Designing a minibinder for a NifB/NifX family protein

A surface that mixes exposed backbone with aromatic side chains asks two things of a binder: polar groups placed precisely enough to replace water, and nonpolar groups shaped to cover the rings. That is the problem posed by this site on a NifB/NifX family molybdenum-iron cluster-binding protein from Cetobacterium sp.

The target sequence is: MKSLRIACPTNDGIILDSQFYGCKNFKVFVVENNKLVDTYLLTPPVYEHGKMPEFLVAEKINIVISGPIGEATLNFLKQHKVELFYGLEGVMVDLIRLYLIHDLKSIGEPYNHKNYKEYIK

The starting design is a helical minibinder of 86 residues: SGWEDLSEEEKEEALEEDFPGDMPHELVRRTRLYLRRMGRDRVSQEELERAIRRIAREILEEQRERMSPRVRREFEEFTEYAVRHM

This is the structural model for those sequences.
Amino acid sequence: MKSLRIACPTNDGIILDSQFYGCKNFKVFVVENNKLVDTYLLTPPVYEHGKMPEFLVAEKINIVISGPIGEATLNFLKQHKVELFYGLEGVMVDLIRLYLIHDLKSIGEPYNHKNYKEYIK
Amino acid sequence: SGWEDLSEEEKEEALEEDFPGDMPHELVRRTRLYLRRMGRDRVSQEELERAIRRIAREILEEQRERMSPRVRREFEEFTEYAVRHM
């Protein structure tokens, strides 16, 4: 039986944190046969570039739901077969429900060094 | 195409550039949320500038124990950019 692991950044265990690198925890939702069967928390390592995506891959995460995301992070996760839904906000369990009914969509575009300042607009 | 053509070193450099993005994006996100709640046309430029700086201080405090001096300096520079351009 295959388990699907969906990681969401959070500070309070309820709401999706907008900060992928700066979050307190990732809450992992374990899905089997299209049903939520378990949840657990991961404590990410200290704030280091490049190590957060590697950490999630090492923890066998299949899917990430996040707020704003960098283009390089998106590409790295994709290369390692981790699906990413980005630009989202709200209650994590509601986002999980949307995923389970195939109605979850990313919003906006990933940022990079050039469009970073354009994001202000 | 673009990502796949990068060397491992170039990929590592690109990932490093993503790191500072969390705090600037959070500042912009919270500022836009403030403007939405208040009504953009009802917020003066002076009020907006104060809100941006207040939100930036809140973010800095939240990250105080995990922030390098370099990241702090870069974020403070972005904050003043946001004050001038938002």
């Amino acid at each position: 039986m295959k388990s699907l692991r969906i990681a969401c950044p959070t500070n309070d265990g309820i709401i999706l944190d907008s900060q992928f690198y700066g979050c307190k925890n990732f809450k992992v939702f374990v899905v089997e046969n299209n049903k939520l069967v378990d949840t657990y928390l991961l404590t990410p390592p200290v704030y280091e570039h490049g190590k957060m995506p590697e950490f999630l891959v090492a923890e066998k995460i299949n899917i990430v739901i996040s707020g704003p995301i960098g283009e390089a992070t998106l590409n790295f996760l994709k290369q390692h077969k981790v699906e990413l839904f980005y630009g989202l906000e709200g209650v994590m369990v509601d986002l999980i429900r949307l995923y389970l009914i195939h109605d979850l969509k990313s919003i906006g575009e990933p940022y990079n060094h050039k469009n970073y300042k354009e994001y202000i607009k | 195409s673009g990502w796949e053509d990068l060397s491992e070193e170039e990929k590592e450099e690109a990932l490093e550039e993503d790191f500072p993005g969390d705090m600037p994006h959070e500042l912009v996100r919270r500022t836009r949320l403030y403007l939405r709640r208040m009504g953009r046309d009802r917020v003066s430029q002076e009020e907006l500038e104060r809100a941006i700086r207040r939100i930036a201080r809140e973010i800095l405090e939240e990250q105080r124990e995990r922030m390098s001096p370099r990241v702090r300096r870069e974020f403070e520079e972005f904050t003043e950019y946001a004050v001038r351009h938002m």

All structures and binding effects here are computed rather than measured, and they could be mistaken.

The binder's first helix runs past a target loop at S18 to G22, a target helix bearing A72 and F76, and the target's tail from Y111 to K121. Each candidate adds mutations to the parent sequence, meaning the best design so far.

The first candidate, L15F+E16K+H25P, is predicted to be harmful. In the parent sequence, binder L15 rests against target G50, A72 and F76, binder E16 meets target H49, and binder H25 sits among target P68, Y111, Y116 and Y119. No reliable complex emerges for the candidate. Proline may disturb the first helix, though its effect cannot be separated from the others.

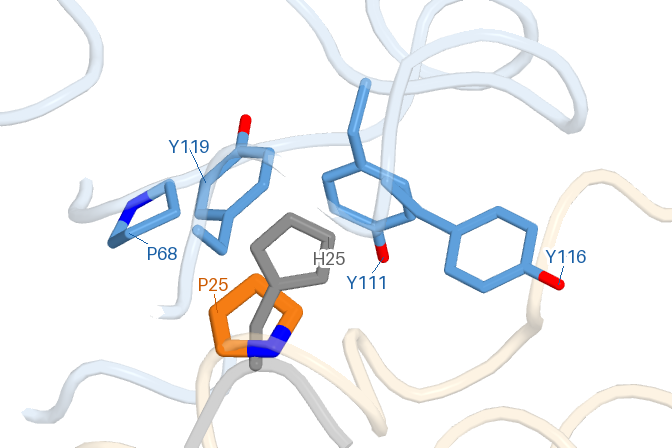
H25P is shown with target P68, Y111, Y116 and Y119, with the old side chain gray, the new one orange and target residues blue. These views use one predicted model apiece and draw its polar contacts as dashes; some don't hold up in repeat predictions, and the text doesn't count them.

D22E+Y81E is predicted to be strongly beneficial, and it becomes the parent sequence. Binder E22 keeps the aspartate's hydrogen bonds to the backbone of target F20, Y21 and G22. On the third helix, E81 still touches target I120 but gives up target K117, which binder F78 now contacts. An acid near that lysine may be favorable, but the contacts do not clearly explain so large a gain.

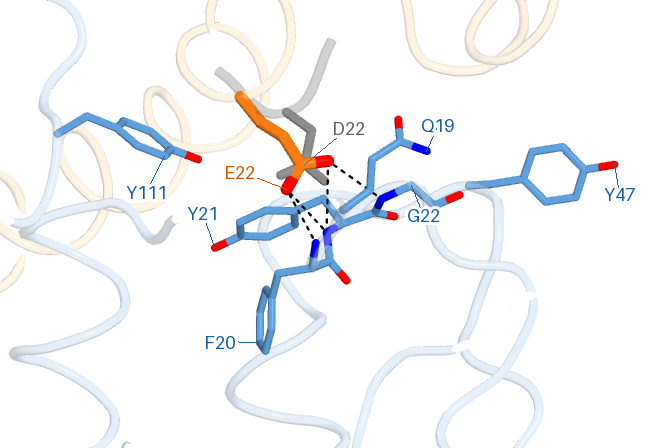
D22E is shown with target Q19, F20, Y21 and G22.

E12D+D18E+R32V is predicted to be strongly deleterious, and its bound position is uncertain. Binder E12 only grazes target K51, but D18 hydrogen bonds to target A72 and T73, and R32 to the backbone of target Y119 and I120. Aspartate suits the exposed amides at the start of a helix, where the longer glutamate may overshoot. Valine cannot replace arginine's side-chain bonds.

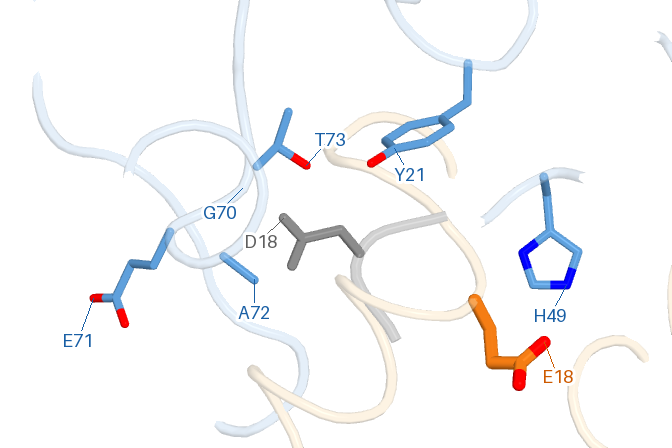
D18E is laid onto the parent's pose beside target G70, A72 and T73.

For E17G+F19A+Q63E, the predicted effect is very harmful. The binder shifts: A19 lies against target G50 and P53, whereas F19 covered target Y21 and H49. Binder position 17 leaves target H113, position 63 loses its faint contacts, and R29 loses its hydrogen bond to target S18. The phenyl ring may help hold the helix in register, and glycine may loosen that helix.

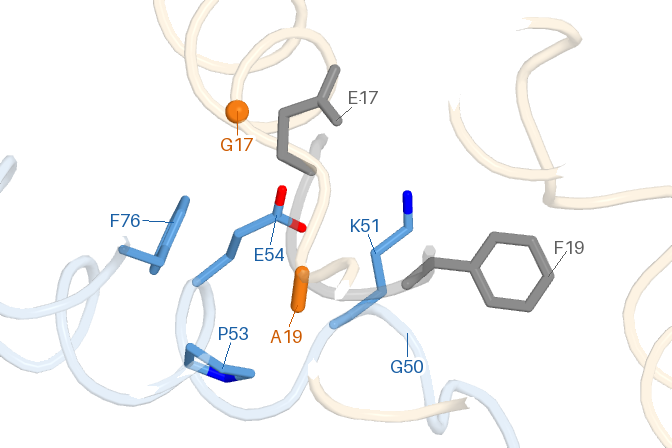
F19A and E17G appear near target G50, P53 and E54, with the old binder laid onto the new pose.

F19L+R32G+R66G is predicted to be highly deleterious. It removes the binder's ring beside target Y21 and H49, along with two arginines that bond to target backbone, R32 at Y119 and I120 and R66 at V46. With no trustworthy structure for the candidate, any of these losses could be responsible.

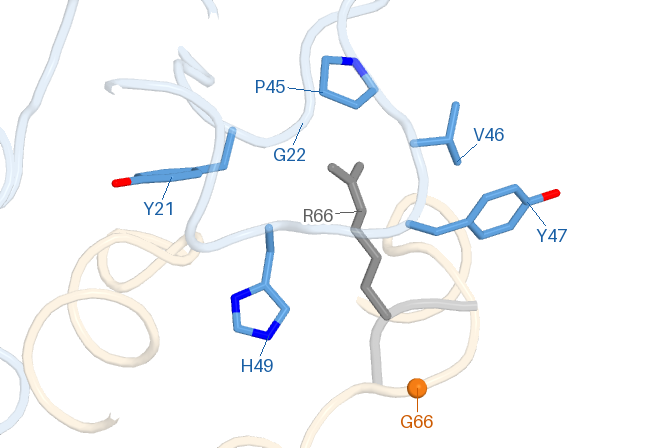
R66G is laid onto the parent's pose near target V46, Y47 and H49.

The pair E65R+R70K is predicted to be very harmful. Binder E65, in a loop, lies against target Y47 and hydrogen bonds to it, while binder R70 has no lasting target contact. The charge reversal looks the likelier cause, but the candidate cannot be placed well enough to check.

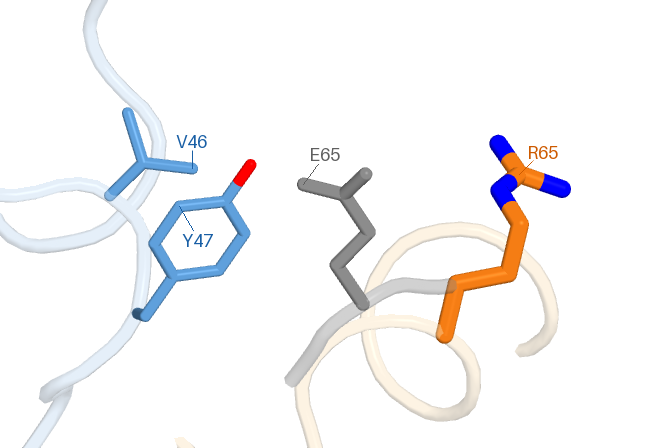
E65R is overlaid on the parent's pose beside target V46 and Y47.

E46R+E65R is also predicted to be strongly deleterious, again without a dependable complex. Binder E46, on the second helix, makes no consistent target contact. Two candidates now share E65R and the same result, which suggests that glutamate suits the spot beside target Y47 better, although E65R is never tested alone.

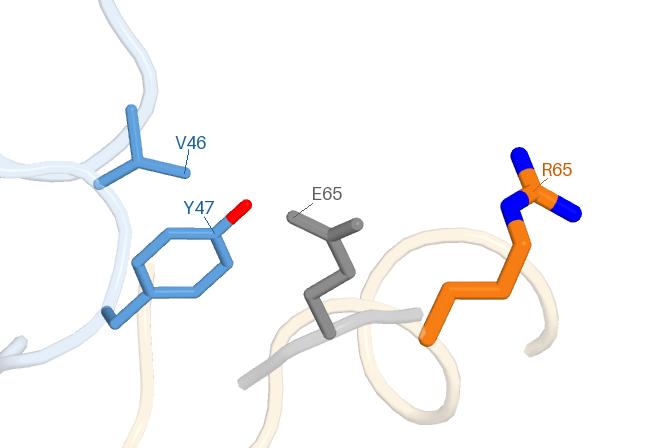
This candidate's E65R is overlaid on the parent's pose with target V46 and Y47.

L15F+E17Q+D18L is predicted to do substantial harm. In the parent sequence, binder L15 touches target A72 and F76, and binder E17 touches target H113. The new arrangement is unresolved, but leucine at binder position 18 cannot make aspartate's side-chain hydrogen bonds, and could leave polar groups on target A72 and T73 without a partner.

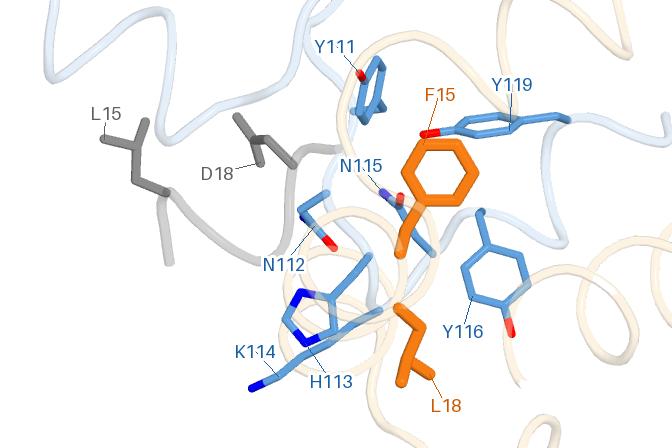
L15F and D18L are laid onto the parent's pose, with target Y111, H113, Y116 and Y119 drawn.

W3H+H25A+V28A is predicted to be severely deleterious. All three binder side chains shrink: W3 covers target A72, N75 and F76 and hydrogen bonds to Q79, H25 meets target P68, Y111 and Y119, and V28 meets target Y119. Less buried surface on two separate patches may explain why no convincing complex appears.

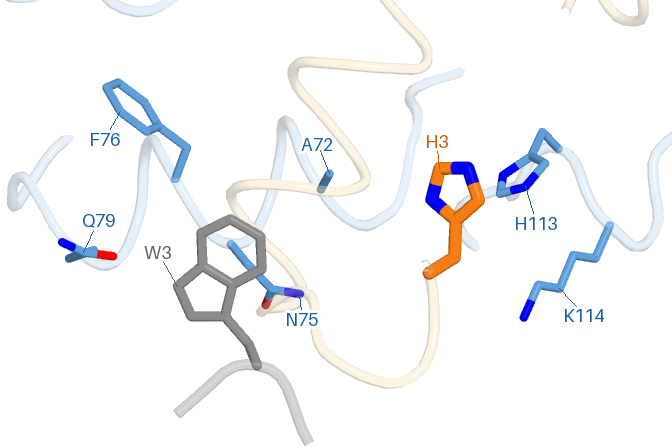
W3H is laid onto the parent's pose by target A72, N75, F76 and Q79.

With W3V+V28E+E74D, the prediction is very harmful and the binding mode unclear. Valine at binder position 3 has neither tryptophan's broad face nor its donor for target Q79. V28E puts a charge where a nonpolar group met target Y119. Binder E74 only brushes target Y116, so it is a less obvious suspect.

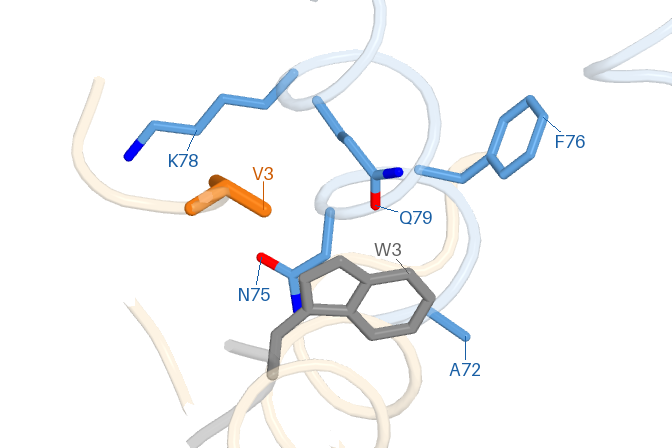
W3V is overlaid on the parent's pose by target A72, N75, F76 and Q79.

E12D+E17H is predicted to be strongly deleterious. Binder E12 makes only glancing contact with target K51, and binder E17 leans on target H113. Shortening one acid and removing the other could weaken attraction to these residues, but the candidate has no reliable placement, and such modest contacts do not explain the size of the effect.

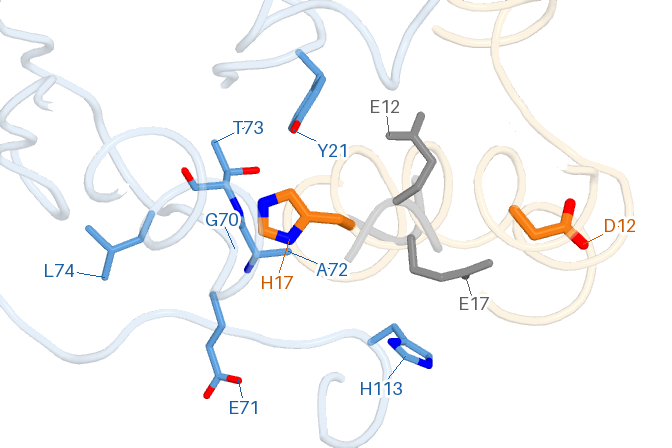
E17H and E12D are laid onto the parent's pose, with target Y21, G70 to L74 and H113 drawn.

D18S+H25W+R32F is predicted to be highly harmful, with no settled bound structure. On the binder, S18 may be too short to reproduce aspartate's bonds to target A72 and T73. The tryptophan may crowd target P68, Y111 and Y119, and phenylalanine cannot donate arginine's hydrogen bonds to the target's tail.

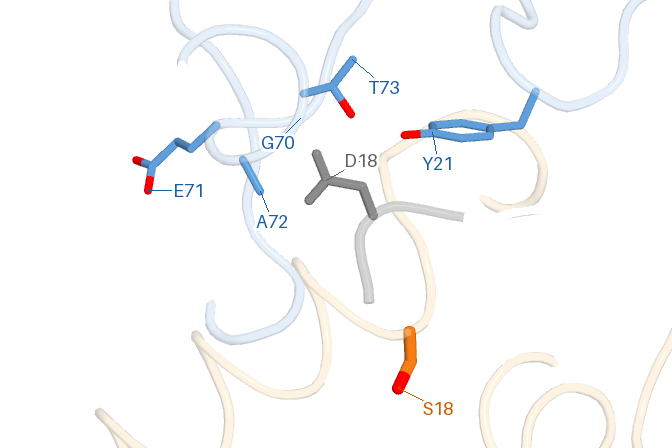
D18S is laid onto the parent's pose beside target Y21, G70, A72 and T73.

L15Y+A82W is predicted to be deleterious. Binder Y15 keeps target F76 but trades A72 for G50, while binder W82 loses the contact that alanine made with target I120. Binder R32 and R66 also lose hydrogen bonds to target Y119 and V46, respectively. The larger rings appear to unsettle the fit.

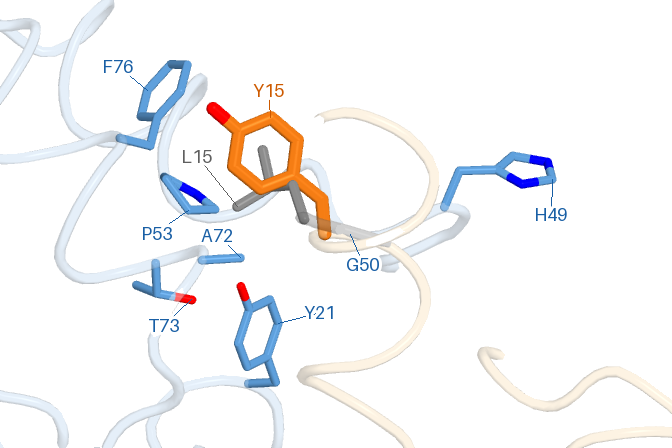
L15Y is shown with target G50, A72 and F76.

E16H+R66E+F78Y is predicted to be very harmful. Binder E16 scarcely reaches target H49, but R66 bonds to the backbone of target V46, and F78 nestles against target Y116, K117 and I120. Glutamate cannot act as arginine's donor, and a new hydroxyl may fit poorly at the tail. Both ideas are tentative, since the candidate's geometry is uncertain.

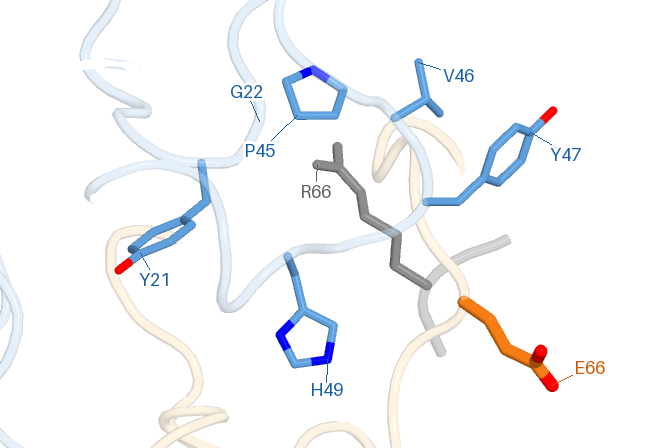
R66E is overlaid on the parent's pose near target V46, Y47 and H49.

P20L+E22D+P24M is predicted to be very helpful, and all three mutations pass into the parent sequence. Binder L20, like the proline before it, has no persistent target contact, and M24 keeps proline's contact with target Y116. The restored D22 holds the backbone of target F20, Y21 and G22, and its own backbone gains a hydrogen bond to target Y111. Proline lacks the amide hydrogen that a regular helix needs, so removing two may steady the first helix, though no single mutation can take the credit.

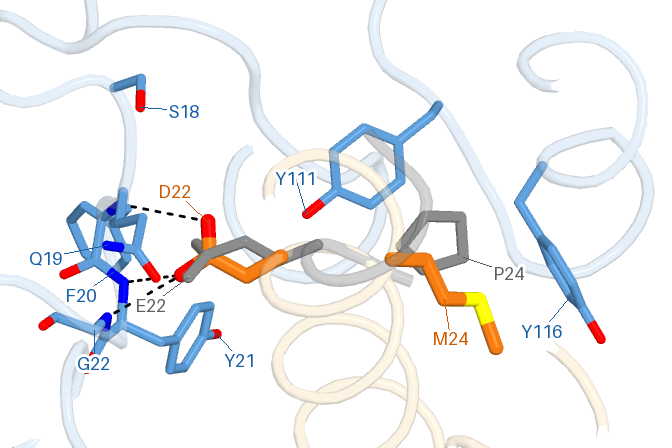
E22D and P24M are shown with target S18 to G22, Y111 and Y116.

Against this parent sequence, W3K+G21E is predicted to be strongly deleterious. Binder E21 gains hydrogen bonds to target H113, but K3 loses all of tryptophan's contacts with target A72, N75, F76 and Q79. Binder E17 also loses its bond to target H113, and D18 and D22 lose theirs to target Y111. The new glutamate may displace existing interactions while the tryptophan's patch is left exposed.

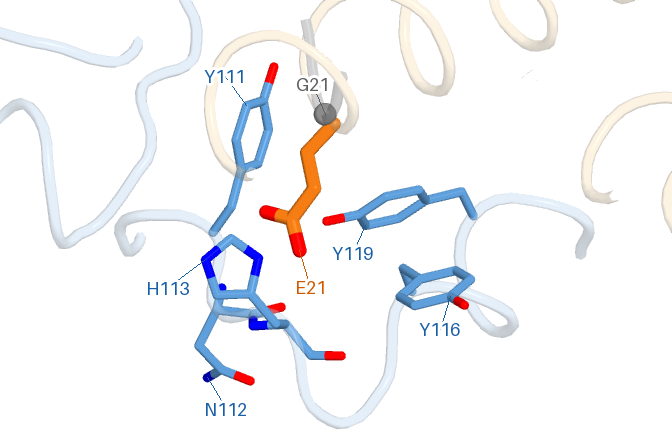
G21E is shown with target Y111, N112 and H113.

L15E+D22S is predicted to be highly harmful. Binder E15 leaves target A72 and forms hydrogen bonds to target Y21, Y47, H49 and G50, while S22 loses the bonds to the backbone of target F20, Y21 and G22. Binder E26 also comes close to the like-charged target D17. The added bonds seemingly fail to repay the lost loop interaction and the cost of partly burying a charge.

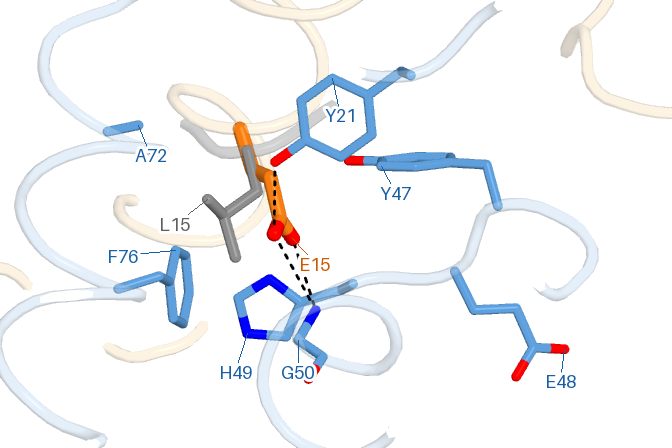
L15E is shown with target Y21, Y47, H49, G50 and F76.

D22F+R30N+R66Q is predicted to be severely deleterious. Binder F22 still lies against target Q19 and Y21 but makes no hydrogen bonds to that loop, and binder E26 and R29 lose theirs to target S18. Binder N30 drops a faint contact with target Q19, and position 66 continues only to skim the surface. Packing alone appears to be a poor substitute for an acid at position 22.

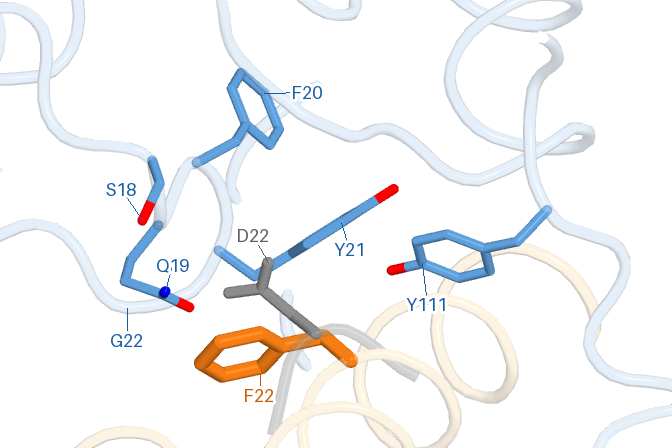
D22F is shown with target S18 to G22 and Y111.

The best design overall carries P20L+P24M+Y81E, with position 22 back at its original aspartate. Together these mutations are predicted to be strongly beneficial relative to the start, and the modelled interface is confident. Its sequence is: SGWEDLSEEEKEEALEEDFLGDMMHELVRRTRLYLRRMGRDRVSQEELERAIRRIAREILEEQRERMSPRVRREFEEFTEEAVRHM

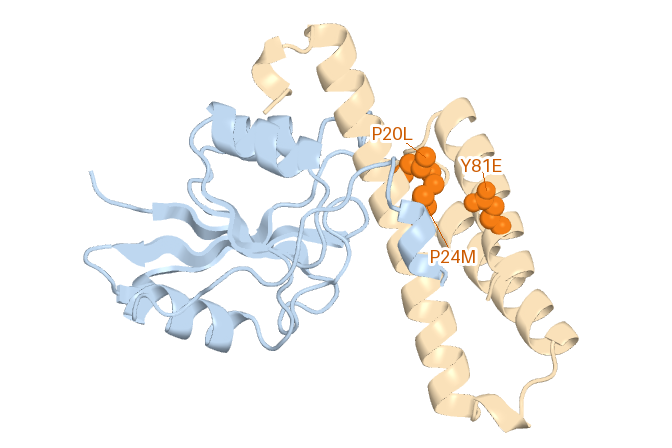
The whole final complex shows the target in pale blue and the binder in pale orange, with side chains that differ from the start as orange spheres.

The predictions favor a binder that offers acids to two stretches of target backbone. Binder D18 meets the start of the target helix at A72 and T73, and aspartate or glutamate at binder position 22 meets the target loop from F20 to G22. Around these sit packing groups: binder W3 and L15 on target A72 and F76, binder F19 on target Y21 and H49, binder H25 on target P68, and binder M24, V28 and F78 along target Y116, Y119 and I120.

At the edges, the favored design pairs binder E12 and E81 with target K51 and K117 in salt bridges. Hydrogen bonds link binder E17 to target H113, binder E26 and R29 to target S18, and binder R32 to the backbone of target Y119.

The predictions disfavor prolines in the binder's first helix, smaller side chains at W3 or F19, replacing D18, losing the acid at 22, a ring or charge at 15, and arginine at 65. Because every candidate combines mutations, these preferences are inferred from patterns, and they are best supported where several candidates agree.